# An antibody Fv against the glycine cleavage system H protein

A lysine at the tip of a hairpin loop is the landmark of the glycine cleavage system H protein, in which it carries the lipoyl cofactor. The surface around that lysine, rich in acidic and hydroxyl side chains, was the target for an antibody Fv.

Target sequence: MSIPTDRTYSETHEWLKVEGDVLTIGLTSYAVDQLTDVTFAEMQPVGTEIGAGDSIGEVESVKTSSDVYSPVGGEIIEVNDEVESSPEILNSDPFEAGWLVKIKISDQGSLGDAMDAEAYSASIA

Starting Fv: VH: QVQLQESGPGLVKPSQTLSLTCTVSGYSSGEAGRWNWIRQHPGKGLEWIGYIHGSGYTRYNPSLKSRVTISRDTSKNQFSLKLSSVTAADTAVYYCARVKGGKSYWGQGTLVTVSS VL: DVVMTQSPLSLPVTLGQPASISCRSSQSLLLFGGPASLEWFQQRPGQSPRLLIYGVSNRFSGVPDRFSGSGSGTDFTLKISRVEAEDVGVYYCYQKFQYPATFGQGTKLEIK

Backbone model:
Amino acid sequence: MSIPTDRTYSETHEWLKVEGDVLTIGLTSYAVDQLTDVTFAEMQPVGTEIGAGDSIGEVESVKTSSDVYSPVGGEIIEVNDEVESSPEILNSDPFEAGWLVKIKISDQGSLGDAMDAEAYSASIA
Amino acid sequence: QVQLQESGPGLVKPSQTLSLTCTVSGYSSGEAGRWNWIRQHPGKGLEWIGYIHGSGYTRYNPSLKSRVTISRDTSKNQFSLKLSSVTAADTAVYYCARVKGGKSYWGQGTLVTVSS
Amino acid sequence: DVVMTQSPLSLPVTLGQPASISCRSSQSLLLFGGPASLEWFQQRPGQSPRLLIYGVSNRFSGVPDRFSGSGSGTDFTLKISRVEAEDVGVYYCYQKFQYPATFGQGTKLEIK
């Protein structure tokens, strides 16, 4: 899969799409490929307050379990229920249908340190 | 507040099946999460046995070589451990536990002795 | 299996002094360089384990701020800035990044 240019990327392989004061977070195809077949995902519920750098949930595959992190602090306002019911969406469509949470930003945290698509592509080459 | 309580026989004969139940209170049945069994051998540390997820998916420690079954009864808000063909090496304090992203609940533990 | 190795295994400390416990994993606990899925548990005498630290450095609810966690990759540390009498017990590091989930051997903290 190509690396989308409409968002930024963390060193922990979350993609980060900002629209106004709302951050959408998901995992990159690189992260998902390293996990292999995802067996389930479990995000913190809507209404959870998180701090910058906090885990927003967990993703588990056949061999591994990994936390998903937010660079920002704020409130989780949406969780993708389709991913919880059909976690294989993370393997097939991590950048679109595989979005995980939306956060209303209250603390910018490390968001400004995120990589653009070119920098991220170079980091995983 | 969430509480977990182990129950079952404290003495099991070699070659029989160890059977324990964890009763969960303060939590609605069917809530997602991983419900674990963990044991602590005398004078040793902790060993993860396996979990059952709220969806019914199970995962087991390979070292127990398919002797383990973890199951749940959602109508009673319980989950259970069966460990077959026990030996003295299975003597331990058995805990049920839930540990998830900043939440942690452990039972008090129950000693199971396998007496030859 | 990922082997978790703690040091020291026995830690006598004078009341009010700092304590430091090391945990080393046999493999990296990072997917790619972020915080690992590493946790620290405390087991007081005669009690069940309780969570102190999750995600390397996040204190669990109700854990005093004298407890802190740090590290990355394969090397992790639990620190207690000022040891109190209620801190006596055994401390375990724990990983669930790669199954089977595994614990360190435990570090027994005692007041000398």

Structures and binding outcomes alike were computed, and none was measured. Numbering is sequential along each chain. Binder residues are marked heavy or light, and the others belong to the target. A script made each candidate by editing the parent, the best design so far.

## The heavy-chain loops and their surroundings

The first candidate combined heavy H53Y/R59N in CDR-H2 with heavy G101L in CDR-H3. The starting Fv had no reliable docking position, so none of its residues had assignable contacts. Toward the target, the candidate was the weaker predicted binder. It also failed to dock convincingly, leaving the decline unexplained.

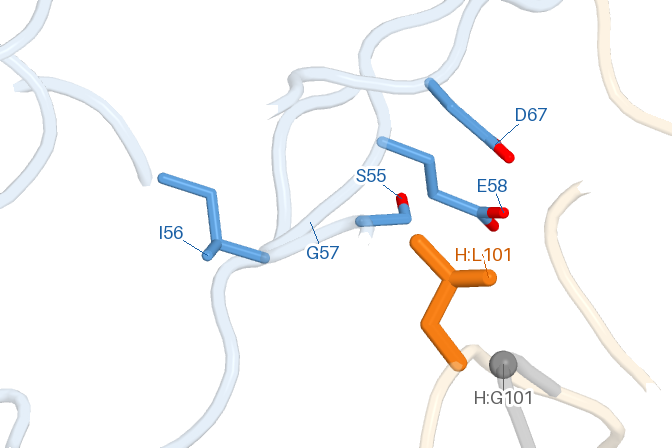
Heavy G101L with target Ser55, Glu58 and Asp67; in the close-ups, old side chains are gray, new ones orange and target residues blue. Each close-up shows one of several predicted models, with close polar atoms joined by dashes; only those that persist from model to model count as bonds in the text.

Heavy R34L replaced a CDR-H1 arginine, whose partners were unknown, with leucine. Predicted binding worsened. No clear pose emerged, though giving up a positive charge may have been costly against so acidic a target.

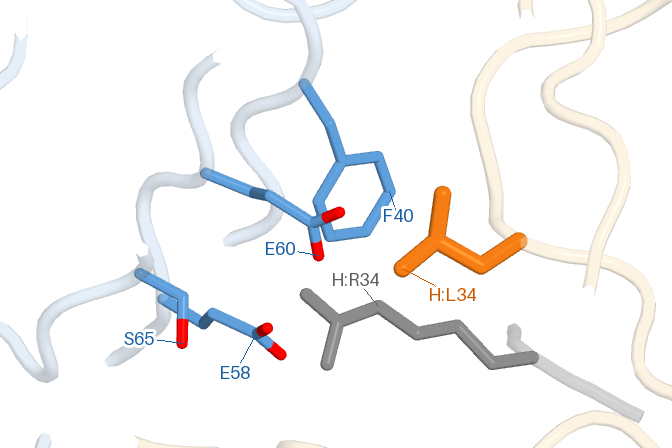
Heavy R34L with target Phe40, Glu58, Glu60 and Ser65.

The next candidate repeated that edit and added a proline in place of a CDR-H2 tyrosine, likewise without known contacts. After heavy R34L/Y51P, the Fv was expected to bind more loosely. Its placement remained uncertain, and since R34L had already done poorly alone, the proline could not be judged.

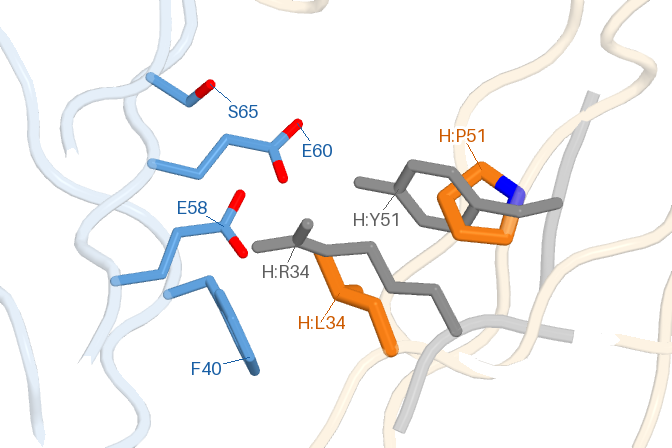
Heavy R34L/Y51P with target Phe40, Glu58, Glu60 and Ser65.

Heavy K100N and light S37Y removed a charge from CDR-H3 and put an aromatic ring in CDR-L1, both at positions with no established partners. Against the parent, the computed outcome was a loss. The models offered no dependable interface from which to apportion it.

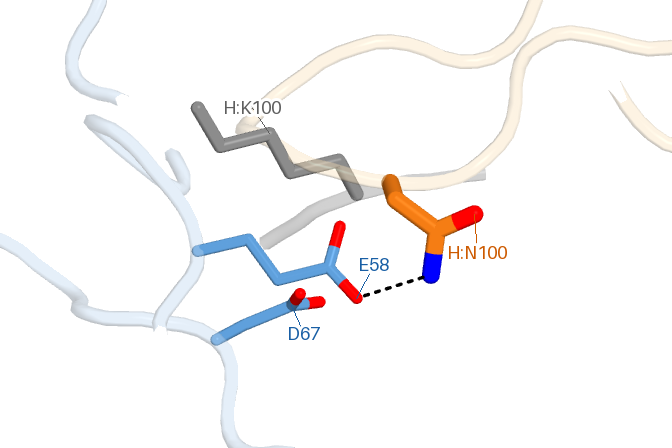
Heavy K100N in superposed designs, with target Glu58 and Asp67.

## CDR-L3 and neighboring loops

Light K96N exchanged a CDR-L3 lysine, its contacts still undefined, for a shorter, neutral amide. This candidate was predicted to keep roughly the parent's affinity. It had no settled pose either, which suggested that the lysine was contributing little. The parent was retained.

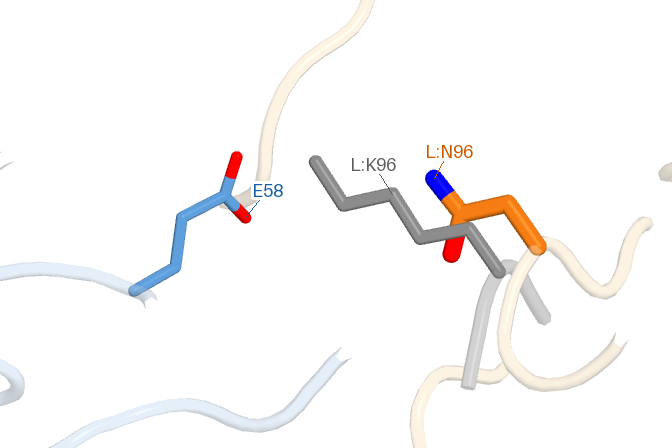
Light K96N with target Glu58.

Heavy G101Y and light F97T added a ring to CDR-H3 and took one from CDR-L3, where neither old residue could be placed on the target. The candidate was modelled as neither stronger nor weaker. It did, however, show defined contacts. Heavy Tyr101 lay against the stretch from Glu42 to Pro45, while the backbone of light Thr97 hydrogen-bonded to Thr64 and the Ser65 backbone. A describable interface was evidently not enough for an advantage, and the edits were dropped.

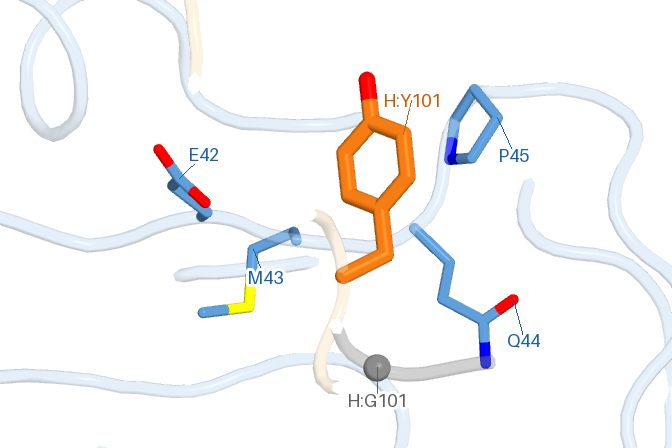
Heavy G101Y in superposed designs, with target Glu42, Met43, Gln44 and Pro45.

Heavy Y51F and light F32L/F97L trimmed three aromatic residues of unknown role, in CDR-H2, CDR-L1 and CDR-L3 respectively. Binding worsened in the prediction. With no trustworthy pose, the cause could not be located.

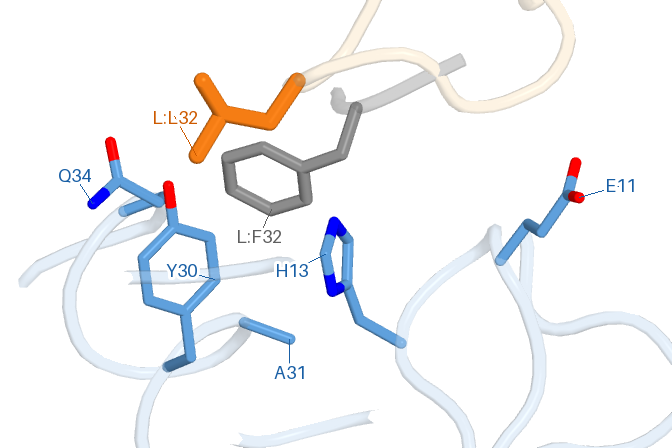
Light F32L with target His13, Ala31 and Gln34.

Heavy H53Y and light F32L were then tried with light K96R, again at positions lacking assigned contacts. After these edits, the Fv was expected to bind far more tightly, and it became the parent.

Heavy Tyr53 rested on the strand residues Phe40, Glu42, Glu58 and Glu60 and hydrogen-bonded to Glu60. Light Leu32 met Gln34 on a helix, and light Arg96 formed a salt bridge with Asp67. These separate footholds plausibly fixed the orientation together. H53Y and F32L had each appeared in a losing combination, and K96R was never tried alone, so no single edit could claim the gain.

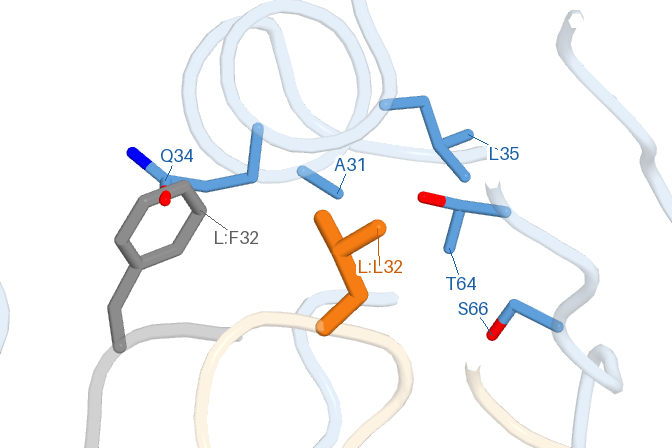
Light F32L in superposed designs, with target Ala31, Gln34 and Leu35.

## The Glu60 strand and the Lys63 hairpin

Heavy Y53A removed the ring that covered Phe40 and the three glutamates, along with its hydrogen bond to Glu60. Relative to the parent, the computed outcome was a large loss, and the defined pose disappeared. This single edit showed how heavily the modelled interface relied on the tyrosine, probably because a methyl group could neither span the patch nor donate a hydrogen bond.

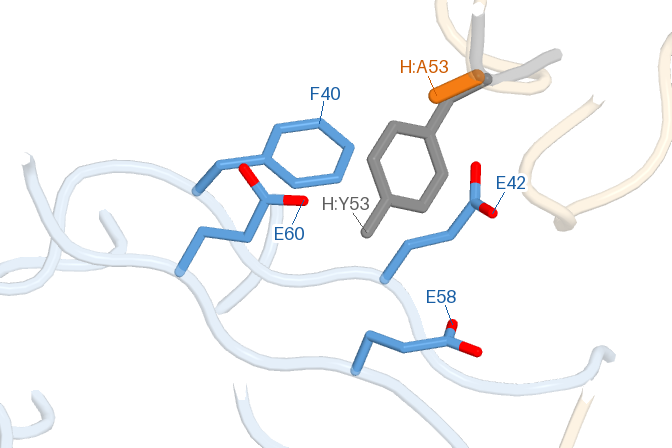
Heavy Y53A in superposed designs, with target Phe40, Glu42, Glu58 and Glu60.

Light S37Y/Y99F altered two loops. Light Ser37 had made no lasting contact, whereas light Tyr99, in CDR-L3, had hydrogen-bonded to Lys63 through its backbone. The candidate was predicted to gain affinity and was adopted as the parent.

Light Tyr37 packed against Ser66 and Asp67, with hydrogen bonds to Ser66 and the Asp67 backbone. Light Phe99 kept the backbone pairing with Lys63 and lay against Glu60, Thr64 and Ser65. Elsewhere, light Pro35 reached Tyr69, while heavy Ala32 lost a backbone hydrogen bond to Gln44. Fuller coverage of the hairpin and its flanking strands probably explained the gain, though the two edits were not separated.

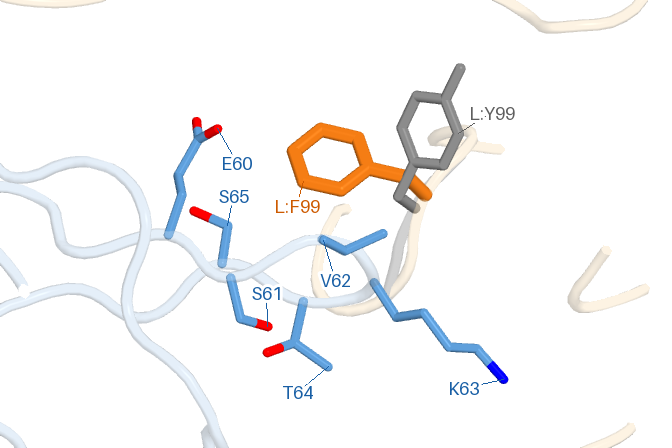
Light Y99F with target Glu60, Lys63, Thr64 and Ser65.

Heavy Y53L/S55N changed the tyrosine over Phe40 and the glutamates, together with a nearby serine that only grazed Phe40 and Glu42. This candidate was by far the weaker predicted binder and had no reliable pose. Leucine offered hydrophobic bulk without a flat face or hydroxyl, a likely shortcoming, although the asparagine may have contributed.

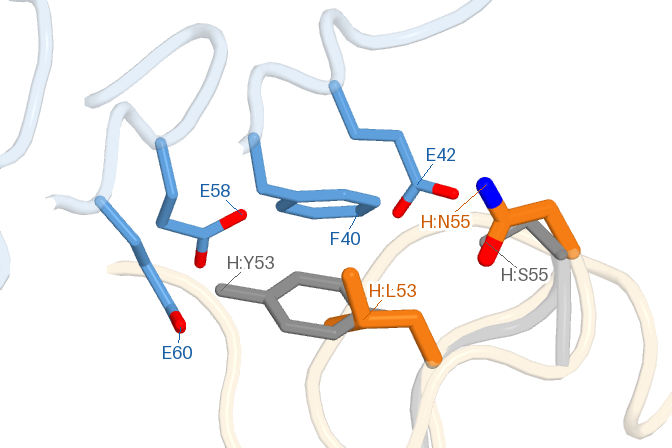
Heavy Y53L/S55N in superposed designs, with target Phe40, Glu42, Glu58 and Glu60.

Heavy A32P placed a proline in CDR-H1, where alanine had sat against Glu42 and Gln44. Computed binding worsened. The proline touched Glu42 and Pro45 instead, and heavy Arg34 gained contact with Glu58. This exchange did not clearly explain the loss, but proline's restricted backbone may have suited the loop poorly.

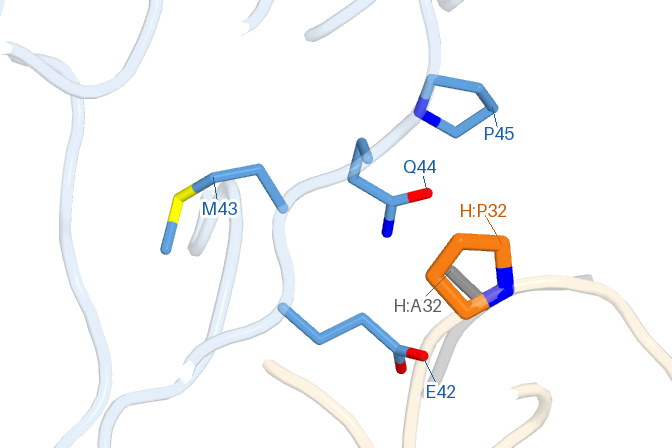
Heavy A32P with target Glu42, Gln44 and Pro45.

Heavy Y53H and light R96K restored two starting residues, replacing the tyrosine bonded to Glu60 and the arginine paired with Asp67. After these edits, the Fv was expected to bind far more loosely, and it no longer docked consistently. Histidine has less reach than tyrosine, and lysine lacks arginine's broad hydrogen-bonding head. Either difference could have mattered, and the remaining light-chain edits did not compensate.

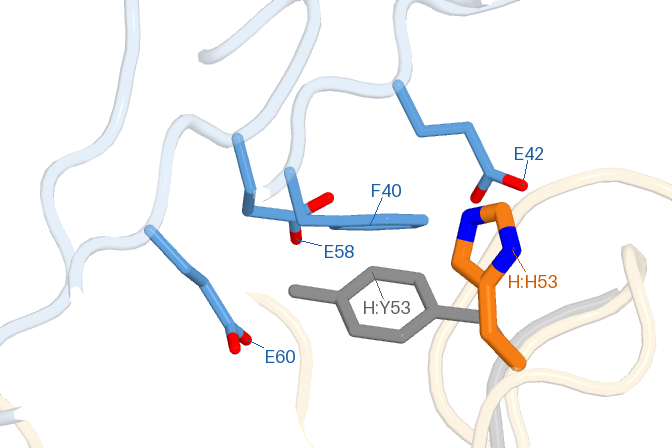
Heavy Y53H in superposed designs, with target Phe40, Glu42, Glu58 and Glu60.

Heavy S29R/R34G moved an arginine along CDR-H1. Heavy Ser29 had no regular partner, while heavy Arg34 made a salt bridge with Glu60 and a hydrogen bond to Ser65. Compared with the parent, the predicted result was a loss.

Neither new residue engaged the target steadily. Hydrogen bonds appeared from heavy Ala32 to Gln44, heavy Tyr53 to Glu58 and heavy Tyr57 to Glu60, but apparently fell short of replacing the arginine. Net charge was unchanged, suggesting that the placement of the charge was what counted.

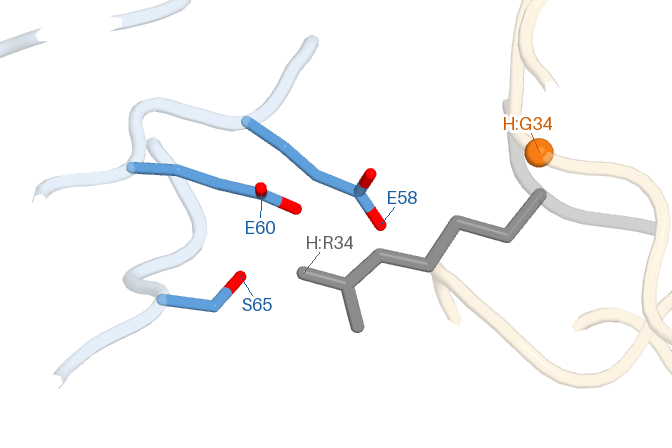
Heavy R34G with target Glu58, Glu60 and Ser65.

Heavy Y53F/R59K and light Y37I altered three hydrogen-bonding side chains. Heavy Tyr53 had bonded to Glu60, and heavy Arg59 had formed a salt bridge with Glu60 while bonding to the backbone of Ser61 and Val62. Light Tyr37 had engaged Ser66 and Asp67. The candidate was predicted to lose much of the parent's affinity, and its pose became uncertain. Removing both hydroxyls and a guanidinium group probably dismantled the polar network, but their individual importance remained unresolved.

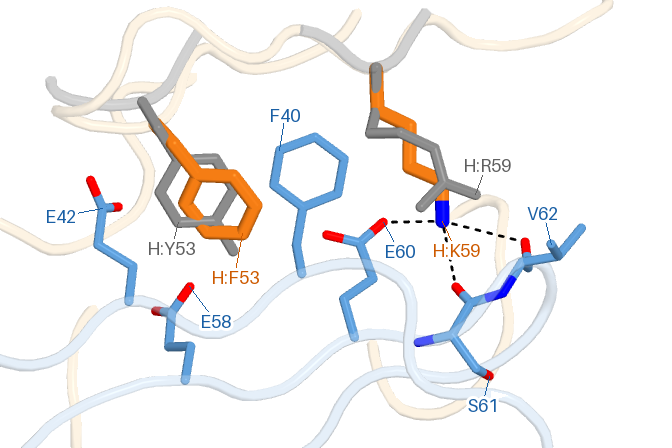
Heavy Y53F/R59K with target Phe40, Glu60, Ser61 and Val62.

Heavy Y53W enlarged the ring over Phe40 and the glutamates, while light P35D put an acid where a CDR-L1 proline had packed against Thr12 and Tyr69. Toward the target, this was a much weaker binder in the models, with no dependable placement. Tryptophan may have been unable to reproduce the tyrosine's fit, or the aspartate may have been repelled by the acidic surface.

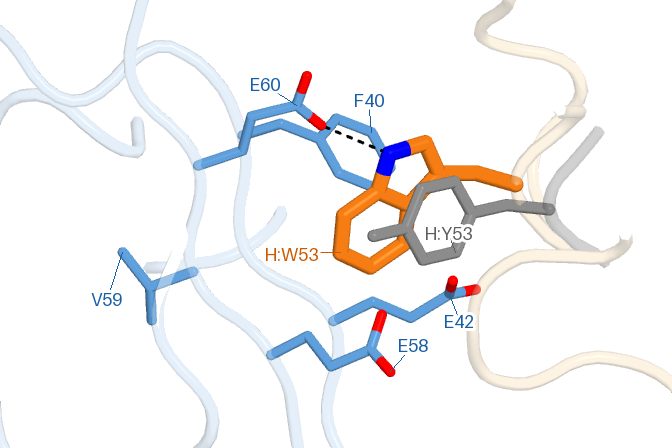
Heavy Y53W with target Phe40, Glu42, Glu58 and Glu60.

Heavy G101L, now on its own, added a side chain where the CDR-H3 glycine had made no persistent contact. Predicted binding improved, and the edit was kept. The leucine packed against the loop residues Gln44 and Asp54. Heavy Lys103 gained a salt bridge with Asp54, while heavy Lys100 lost one with Glu58.

With one salt bridge traded for another, the added packing was the likeliest benefit. The same edit had been part of the unsuccessful first candidate, so its value may have depended on an established pose or on its companion edits.

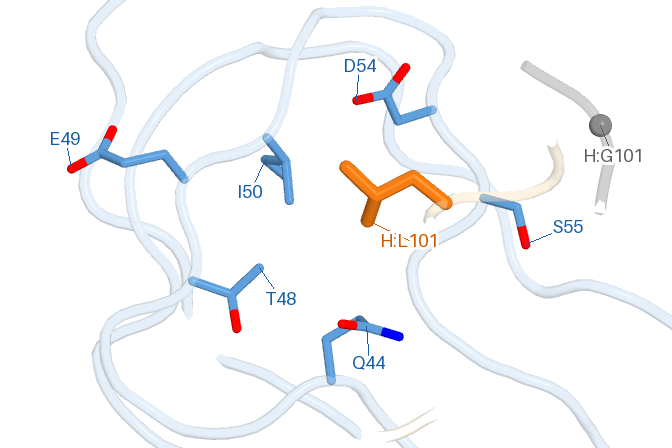
Heavy G101L in superposed designs, with target Gln44, Asp54 and Ser55.

## The site as a whole

The best design carried heavy H53Y/G101L and light F32L/S37Y/K96R/Y99F. It had a confidently modelled interface and was predicted to bind far better than the starting Fv.

Final Fv: VH: QVQLQESGPGLVKPSQTLSLTCTVSGYSSGEAGRWNWIRQHPGKGLEWIGYIYGSGYTRYNPSLKSRVTISRDTSKNQFSLKLSSVTAADTAVYYCARVKLGKSYWGQGTLVTVSS VL: DVVMTQSPLSLPVTLGQPASISCRSSQSLLLLGGPAYLEWFQQRPGQSPRLLIYGVSNRFSGVPDRFSGSGSGTDFTLKISRVEAEDVGVYYCYQRFQFPATFGQGTKLEIK

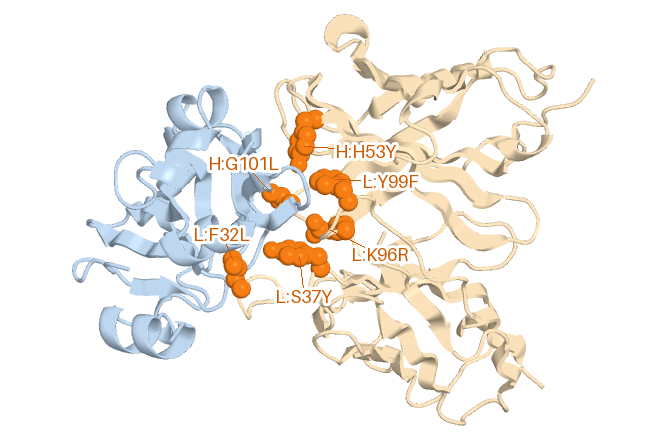
The final complex, with the target pale blue, the binder pale orange and side chains that differ from the start as orange spheres.

The predictions favored, above all, tyrosine at heavy 53, with its ring across Phe40 and the glutamates and its hydroxyl available to Glu60. Every candidate that replaced it fared far worse, although only alanine was tested alone. Around it, heavy Tyr51 and heavy Arg59 also engaged Glu60, and heavy Arg34 held Ser65 in the final model. Basic side chains suited the other carboxylates, with light Arg96 at Asp67 and heavy Lys103 at Asp54.

Along the Lys63 hairpin, the models favored backbone pairing and aromatic cover from light Phe97 and Phe99, with light Tyr37 adding a ring and hydroxyl at Ser66 and Asp67. The margins took nonpolar side chains: light Leu32 at Ala31 and Gln34, light Pro35 at Thr12 and Tyr69, and heavy Leu101 at Gln44 and Asp54.

The predictions argued against removing heavy Arg34 or placing proline at heavy 32. Less certainly, because the edits came in combinations, they also discouraged exchanging the interface arginines for lysine and putting an acid at light 35.